Biochemist: The target is a hydroxylase from Mycobacteriaceae, possibly just one domain. Its site spans several strands and loops.

Target sequence: MPTREETPLGAPAWIDLASSDLEKSKAFYGALFGWTLHEAGPEYGGYVNAYKDGKAVAGMISNNPEWNAPDGWTTYFATDDIDATLSKVADNGGGNCMQAMEVPQLGYMGLFGDPSGAVVGLWQPLAHKGFQLVAEAGAPVWHELNTREYDKAVDFYTKVLGWNTKVEGDSDDFRYACAQHDGEPIAGVNDASVGQWALPDGVPAHWAVYFGTDDTDASAAKVVELGGVVLTPAQDTPYGRMAQVRDTTGGTFWLCSVGS

Starting nanobody, numbered sequentially: EVQLVESGGGLVQPGGSLTLSCAASGSSIFVYSLAWYRQAPGKKRELVAGISYDGSTKYMDSVKGRFTISRDNAKNSVYLQMNSLRAEDTAVYYCYARVLAGYLGYEDYWGQGTLVTVSS

Folding the sequences together gives this model.
């Protein structure tokens, strides 16, 4: 359902953008998706919450422009015991990059690297329950891992996040599995070593975010008008019309048609 | 917490080379952006080179083509290969690590520095 009060365990709970020019990012996503952007409060270091129709959809934080930390979206997965989850990361071939840290009143966060080196967030909610709107225009609609270590990744997330997976593609040119929660898909794992969705050489494994749009072609054109770039032209897929784009500060995401 | 320990500094003649190493402990550096800064006496600390978790790099103009930053996540280390050294490169070199921690802003860590002296 589009509105959400809680995030299923093991599902994507939140995303935030590291931005080297936060004012450009606010303008870009505000114009593209109709987000309203509000600072969370002085105790939160200038963190910005993004809202679509009054419901929380993402965060943004300033990335120091002095040196080239890359801008980008990070996906955070829900856990009810962040310390236990991080222990499982360490036991199963991941890199525990950050001990659990309390975000006063809101929740607990952690960061880790999976066996393929993809950066992954964890969120154990207190007051901040994660996304309040999903699967609509201007909201997150999908999250997927692009990895060259497909079999290891499926095994890792099963053990660490408690996923039950369903194979959606198993051909020489397309391998894809979806994590399930109560029979509903919550996240994808793409074998990025094969086929048209293979990652270019030098692009590391990563979690990609998909945002919904009523019209993928119009949104992709709007991205260009706003100073962004189309990386993968809009094309039809069994899951909607999709395009990959880069925002004005270098963060990448996918557009995916929603509705009817 | 991340602790950073630099090594490899010393005295070198102009035109020479040095490799600086920085070993991290306490946490994996997978998600960290890593950098080398330097500070000459009486001058402001300046970024020399940075490398992010995705391998992308940045260099100050005066070192481009002479210095190379690299990271080895398996050894939890970052390196600065310095070639064609000049007297102006004399400074204390600091290893730096940073991660963006969402609502907490960022966490950063500095090493204690290693002295590089370029002198005849």
């Amino acid at each position: 359902m589009p509105t959400r009060e809680e995030t299923p365990l093991g599902a994507p709970a939140w995303i935030d953008l590291a931005s080297s020019d936060l004012e450009k990012s606010k303008a870009f996503y505000g114009a593209l998706f109709g987000w309203t952007l509000h600072e969370a409060g002085p105790e939160y270091g200038g963190y910005v919450n993004a809202y679509k129709d009054g419901k929380a959809v993402a965060g943004m934080i300033s990335n120091n422009p002095e040196w080239n930390a890359p801008d980008g979206w990070t996906t955070y997965f829900a856990t009810d015991d962040i310390d236990a989850t991080l222990s499982k990361v360490a036991d199963n071939g991941g890199g525990n990059c950050m001990q659990a840290m309390e975000v006063p009143q809101l929740g607990y966060m952690g960061l880790f690297g999976d066996p393929s080196g993809a950066v992954v967030g964890l969120w154990q909610p207190l007051a901040h329950k994660g996304f309040q709107l999903v699967a609509e225009a201007g909201a997150p609609v999908w999250h997927e891992l692009n990895t060259r270590e497909y079999d290891k990744a499926v095994d890792f997330y099963t053990k660490v996040l408690g996923w039950n997976t369903k194979v959606e593609g198993d051909s020489d040119d397309f391998r894809y599995a979806c994590a399930q929660h109560d029979g509903e898909p919550i996240a994808g794992v793409n074998d990025a070593s094969v086929g048209q969705w293979a990652l270019p050489d030098g692009v590391p494994a990563h979690w990609a975010v998909y945002f919904g749009t009523d019209d993928t072609d119009a949104s992709a054109a709007k991205v260009v008008e706003l100073g962004g770039v189309v990386l993968t032209p809009a094309q039809d897929t069994p899951y909607g019309r999709m395009a990959q784009v880069r925002d004005t500060t270098g963060g990448t995401f996918w557009l995916c048609s929603v509705g009817s | 917490e991340v602790q950073l320990v630099e090594s490899g500094g010393g005295l070198v003649q102009p035109g020479g080379s040095l490799t600086l190493s920085c070993a991290a402990s306490g946490s994996s550096i997978f998600v960290y952006s890593l950098a080398w800064y330097r500070q000459a006496p009486g001058k402001k600390r300046e970024l020399v080179a940075g490398i992010s978790y995705d391998g992308s790099t940045k260099y100050m103009d005066s070192v481009k083509g002479r210095f190379t930053i690299s990271r080895d996540n398996a050894k939890n280390s970052v390196y600065l290969q310095m070639n064609s050294l000049r007297a102006e490169d004399t400074a204390v070199y600091y290893c730096y690590a940073r991660v963006l921690a969402g609502y907490l802003g960022y966490e950063d860590y500095w090493g204690q520095g290693t002295l590089v002296t370029v002198s005849s």

Structural biologist: Every structure and outcome here comes from computation rather than measurement.

Biochemist: The binder's CDR1 Ala35 touches target Trp67, and its CDR3 Leu104 meets target Met101 and Val103. Are A35V and L104M likely to reinforce the interaction?

Structural biologist: No, likely undermined severely. No reliable pose emerges, so contacts cannot explain why.

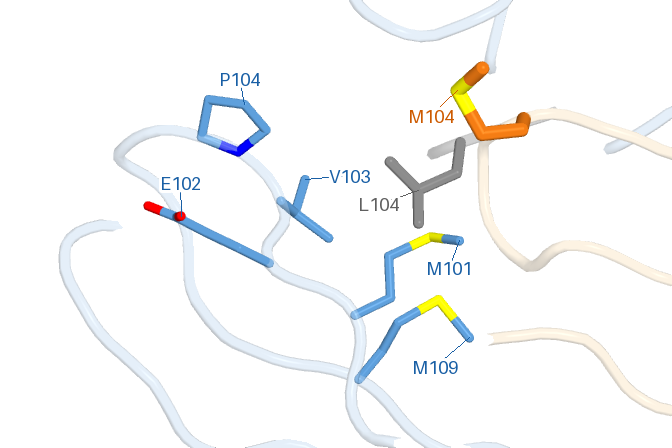
L104M near target Met101 and Val103, with the old side chain gray, the new orange and target residues blue. Each close-up shows one of several predicted models, with close polar atoms joined by dashes; the text goes by what most predictions agree on, which may be fewer bonds.

Biochemist: CDR3 Tyr103 nestles among target Tyr44, Tyr47, Val103 and Leu106, hydrogen-bonding to Asn49 and His128. With Y103F and neighbouring L104Y, is binding stronger or weaker?

Structural biologist: Much weaker, by prediction, with no dependable pose. Either the missing hydroxyl or extra bulk at 104 could be responsible.

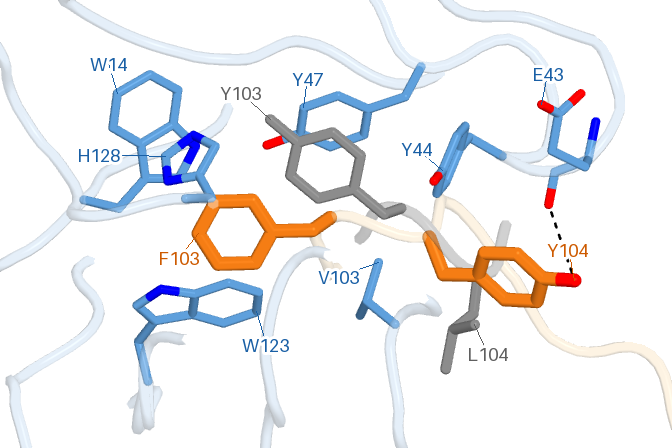
Y103F and L104Y near target Tyr44, Tyr47 and His128.

Biochemist: CDR2 Lys58 hydrogen-bonds to target Glu66's backbone and touches Asn68; binder Tyr96 contacts target Trp67. Is K58N with Y96M a gain-of-affinity pair?

Structural biologist: No, predicted affinity falls. The pose is uncertain, but asparagine may be too short for that bond, and methionine removes a ring beside the tryptophan.

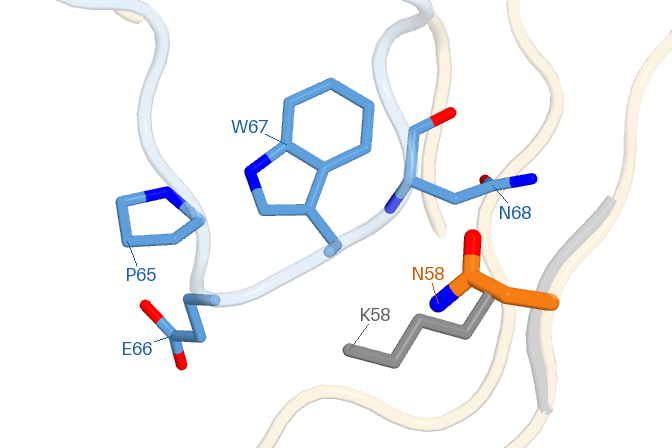
K58N, overlaid on the parent's pose, near target Glu66 and Asn68.

Biochemist: CDR1 Phe30 rests against target Cys97 and Gly113. Should F30S, with K58S replacing that same lysine, keep, gain or lose binding?

Structural biologist: Likely lose a great deal. No convincing pose appears; serines plausibly sacrifice both nonpolar packing and lysine's reach.

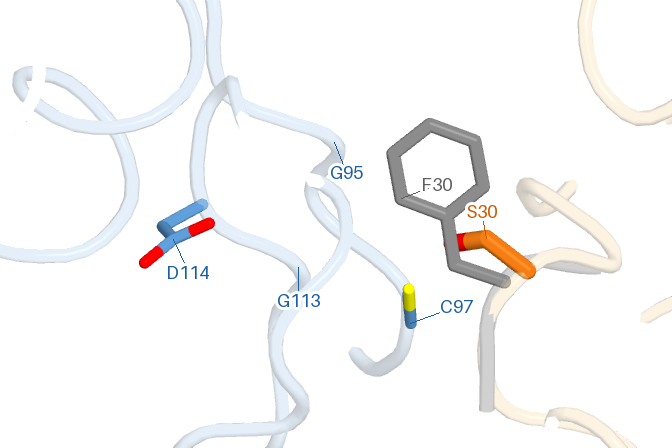
F30S, overlaid on the parent's pose, near target Cys97 and Gly113.

Biochemist: F30M replaces that phenylalanine, while V99L changes a CDR3 valine grazing target Leu111. Is the interaction likely to be reinforced?

Structural biologist: Yes, likely reinforced, and this becomes the parent sequence. Met30 retains target Gly113, while Leu99 lies against target Met98 and Leu111. Binder Tyr103 loses some packing, and binder Glu107 leaves target Met101. Leucine may fill a hydrophobic gap, though neither replacement is tested alone.

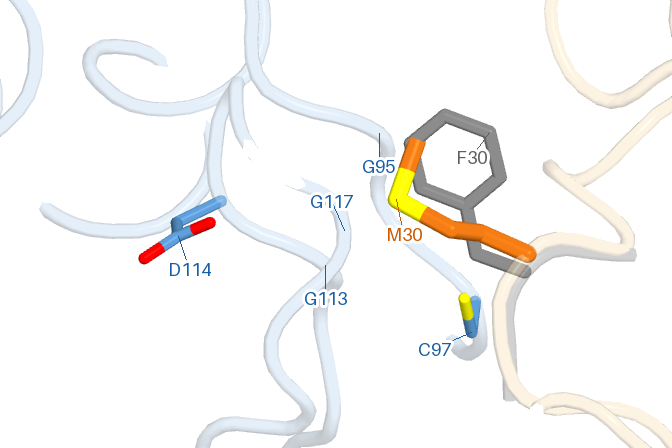
F30M near target Cys97 and Gly113.

Biochemist: CDR2 Thr57 hydrogen-bonds through its backbone to target Asn68, and CDR3 Glu107 now lacks a steady partner. With T57M and E107I, stronger or weaker?

Structural biologist: Stronger, as modelled, so both join the parent sequence. Met57 makes no lasting contact, but Ile107 meets target Met98. Binder Leu47 gains contact with target Trp67, and binder Tyr106 with target Asn63 and Asn64. Isoleucine probably suits a methionine neighbour better than a charge does, but the credit belongs to the pair.

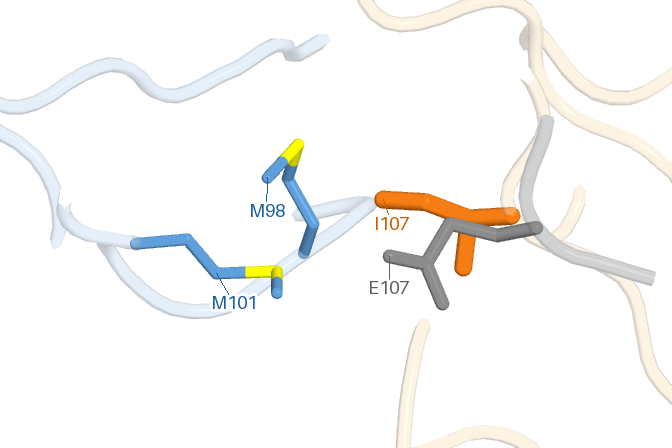
E107I near target Met98 and Met101.

Biochemist: In this parent, CDR1 Ser27 touches target Cys97, and binder Met30 covers target Gly95, Gly113 and Gly117. Do S27F and M30Y raise affinity?

Structural biologist: No, they reduce predicted affinity. Phe27 only brushes target Asn96 and Cys97. Tyr30 hydrogen-bonds to the target backbone at Gly113 and Asp114, but binder Tyr53 loses target Val119. The rings may shift how the loops sit.

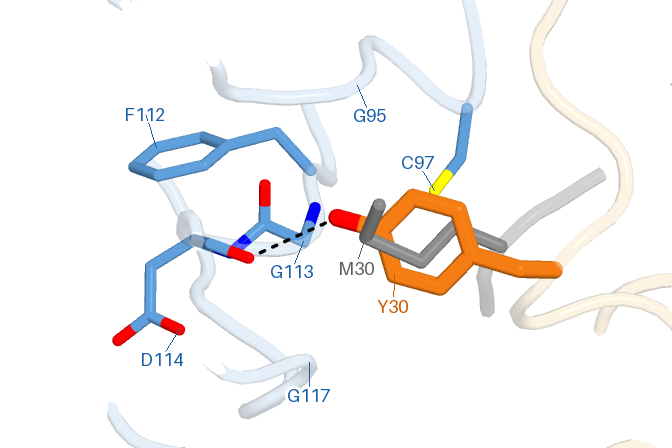
M30Y near target Gly113, Asp114 and Gly117.

Biochemist: CDR1 Ser28 touches target Gly95 and shares a backbone hydrogen bond with Asn96; CDR3 Ala101 meets target Met109. Would S28E with A101W keep, gain or lose binding?

Structural biologist: Likely lose it heavily, leaving no trustworthy pose. Tryptophan may overfill alanine's space, or glutamate may bring charge too near the target backbone.

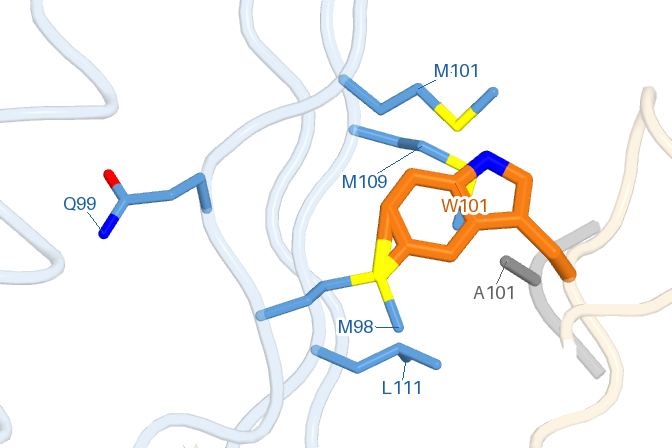
A101W near target Met98, Met109 and Leu111.

Biochemist: CDR2 Ser52 leans on target Pro70, and binder Tyr103 still occupies its aromatic pocket. Are S52T and Y103F likely to reinforce the interaction?

Structural biologist: No, likely undermined badly. Thr52 leaves Pro70 and skims target Trp67 and Asn68. Phe103 stays in the pocket but loses its hydrogen bonds and its contacts with target Ala40 and Tyr44. Threonine's branch may fit poorly, though either replacement could contribute.

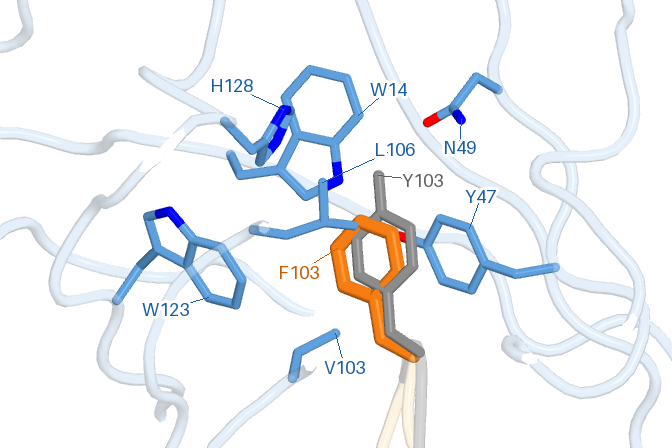
Y103F near target Tyr47, Asn49 and His128.

Biochemist: CDR1 Leu34 hardly reaches target Trp67. With L34M, plus Y103V at the pocket tyrosine, stronger or weaker?

Structural biologist: Weaker, in the prediction. Met34 remains marginal, while Val103 keeps only target Tyr44, Tyr47 and Val103. Valine is probably too small to fill the pocket.

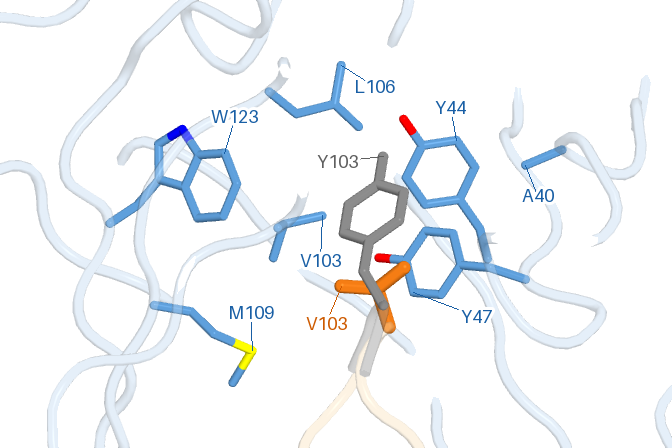
Y103V near target Tyr44, Tyr47 and Trp123.

Biochemist: S52H and A101F replace the small residues against target Pro70 and Met109. Is this a gain-of-affinity variant?

Structural biologist: No, computed affinity drops sharply. Without a settled pose, crowding by either ring is only an inference.

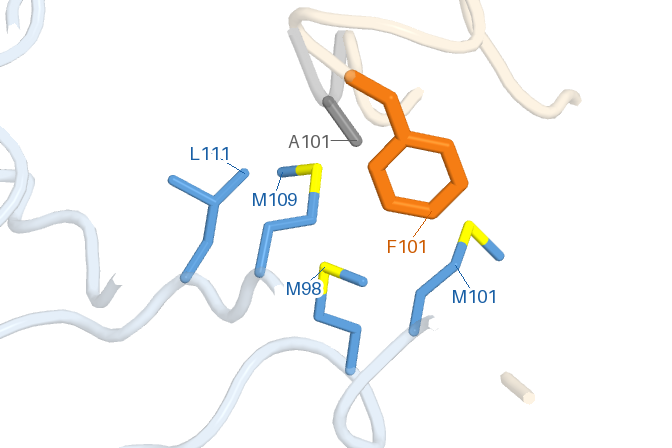
A101F near target Met101 and Met109.

Biochemist: CDR1 Tyr32 touches target Cys97 and hydrogen-bonds to its backbone. Should Y32V, with Y103Q in the pocket, keep, gain or lose binding?

Structural biologist: Likely lose much of it. The binder cannot be placed reliably, perhaps because both replacements remove broad aromatic surfaces.

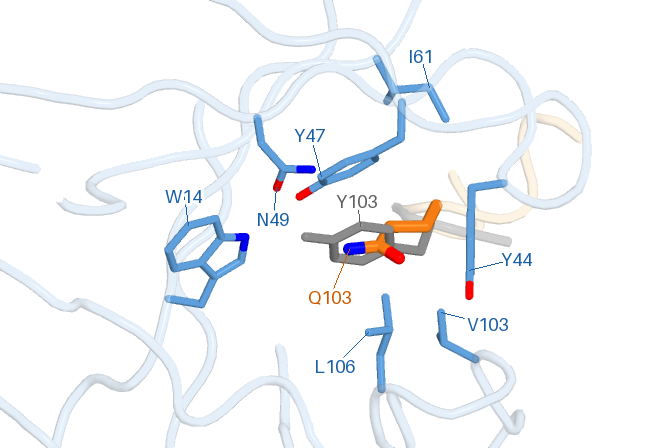
Y103Q near target Tyr44, Tyr47 and Asn49.

Biochemist: S28L and S52Y replace the serines against target Gly95 and Pro70. Is the interaction likely to be reinforced?

Structural biologist: No, likely undermined greatly, with no clear pose. One or both positions may lack room for a large side chain.

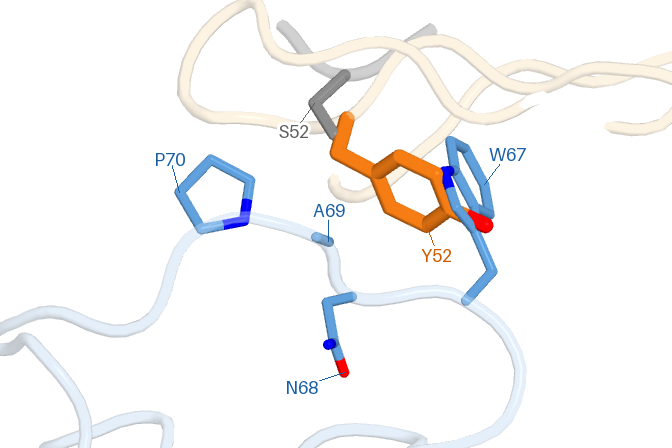
S52Y, overlaid on the parent's pose, near target Trp67 and Pro70.

Biochemist: Binder Met30 covers the target's glycines, while CDR3 Tyr106 hydrogen-bonds to target Asn63 and the Asn64 backbone. With M30S and Y106N, stronger or weaker?

Structural biologist: Expected to be weaker. Ser30 just grazes target Cys97 and Gly113, and Asn106 has no stable partner. Both seem too short to preserve the old contacts.

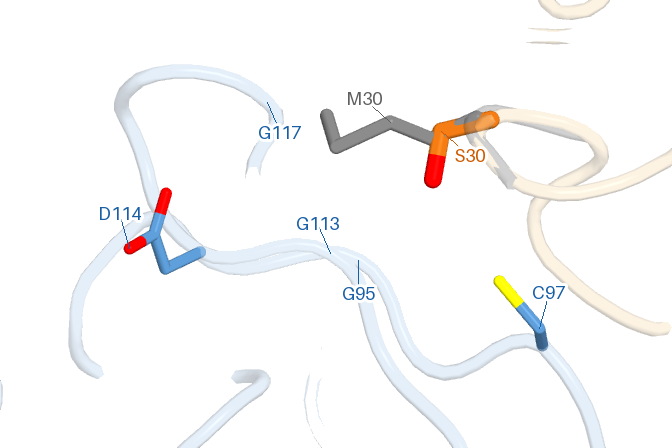
M30S near target Gly95, Gly113 and Gly117.

Biochemist: S27G removes the side chain beside target Cys97, and Y103F the hydroxyl in the pocket. Do they raise affinity?

Structural biologist: No, predicted affinity is about unchanged, and the parent sequence stays. Gly27 brushes target Asn96. Phe103 loses the hydrogen bonds but retains most packing, including target Tyr44. The ring therefore seems more important than the hydroxyl, casting suspicion on L104Y and S52T in the earlier pairs.

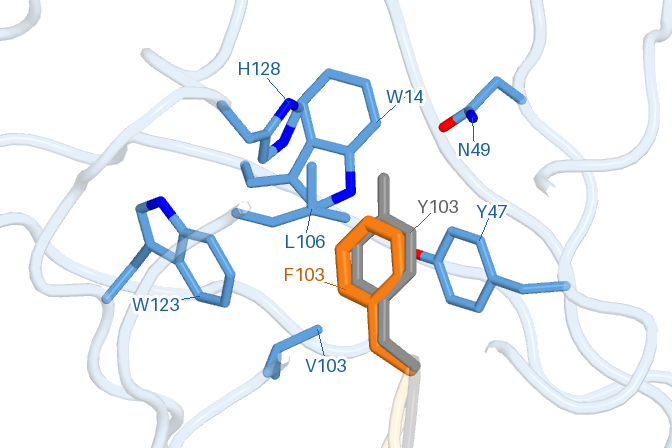
Y103F near target Tyr47, Trp123 and His128.

Biochemist: Which variant ranks best overall?

Structural biologist: The one carrying F30M, T57M, V99L and E107I. Its predicted binding is far better than the start's, with moderate confidence in the interface.

Its sequence: EVQLVESGGGLVQPGGSLTLSCAASGSSIMVYSLAWYRQAPGKKRELVAGISYDGSMKYMDSVKGRFTISRDNAKNSVYLQMNSLRAEDTAVYYCYARLLAGYLGYIDYWGQGTLVTVSS

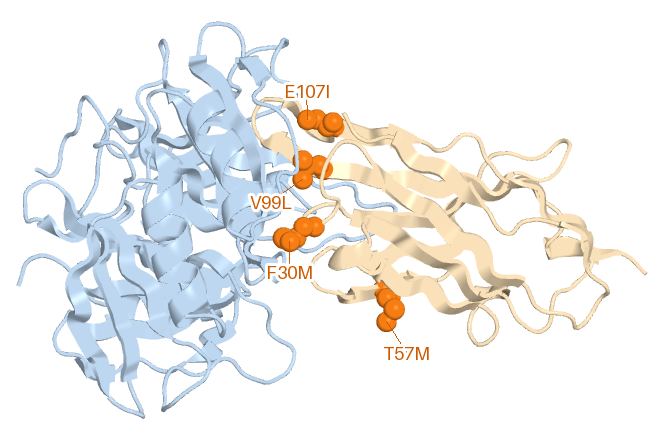
The final complex, with the target pale blue, the binder pale orange and side chains differing from the start as orange spheres.

Biochemist: What does this target want from a binder?

Structural biologist: The predictions favor a hydrophobic CDR3: an aromatic ring at 103 in the pocket, Leu99 and Ile107 against target Met98, and small Ala101 with Leu104 beside target Met109. Elsewhere on the binder, they favor flexible Met30 over the target's glycines, serines at 28 and 52, and the hydrogen-bonding reach of Tyr32, Lys58 and Tyr106, with packing around target Trp67 preserved.

They disfavor enlarging binder positions 28, 52 or 101, losing the ring at 103, and shortening 30, 58 or 106. Because the replacements come in pairs, each single-position preference remains an inference.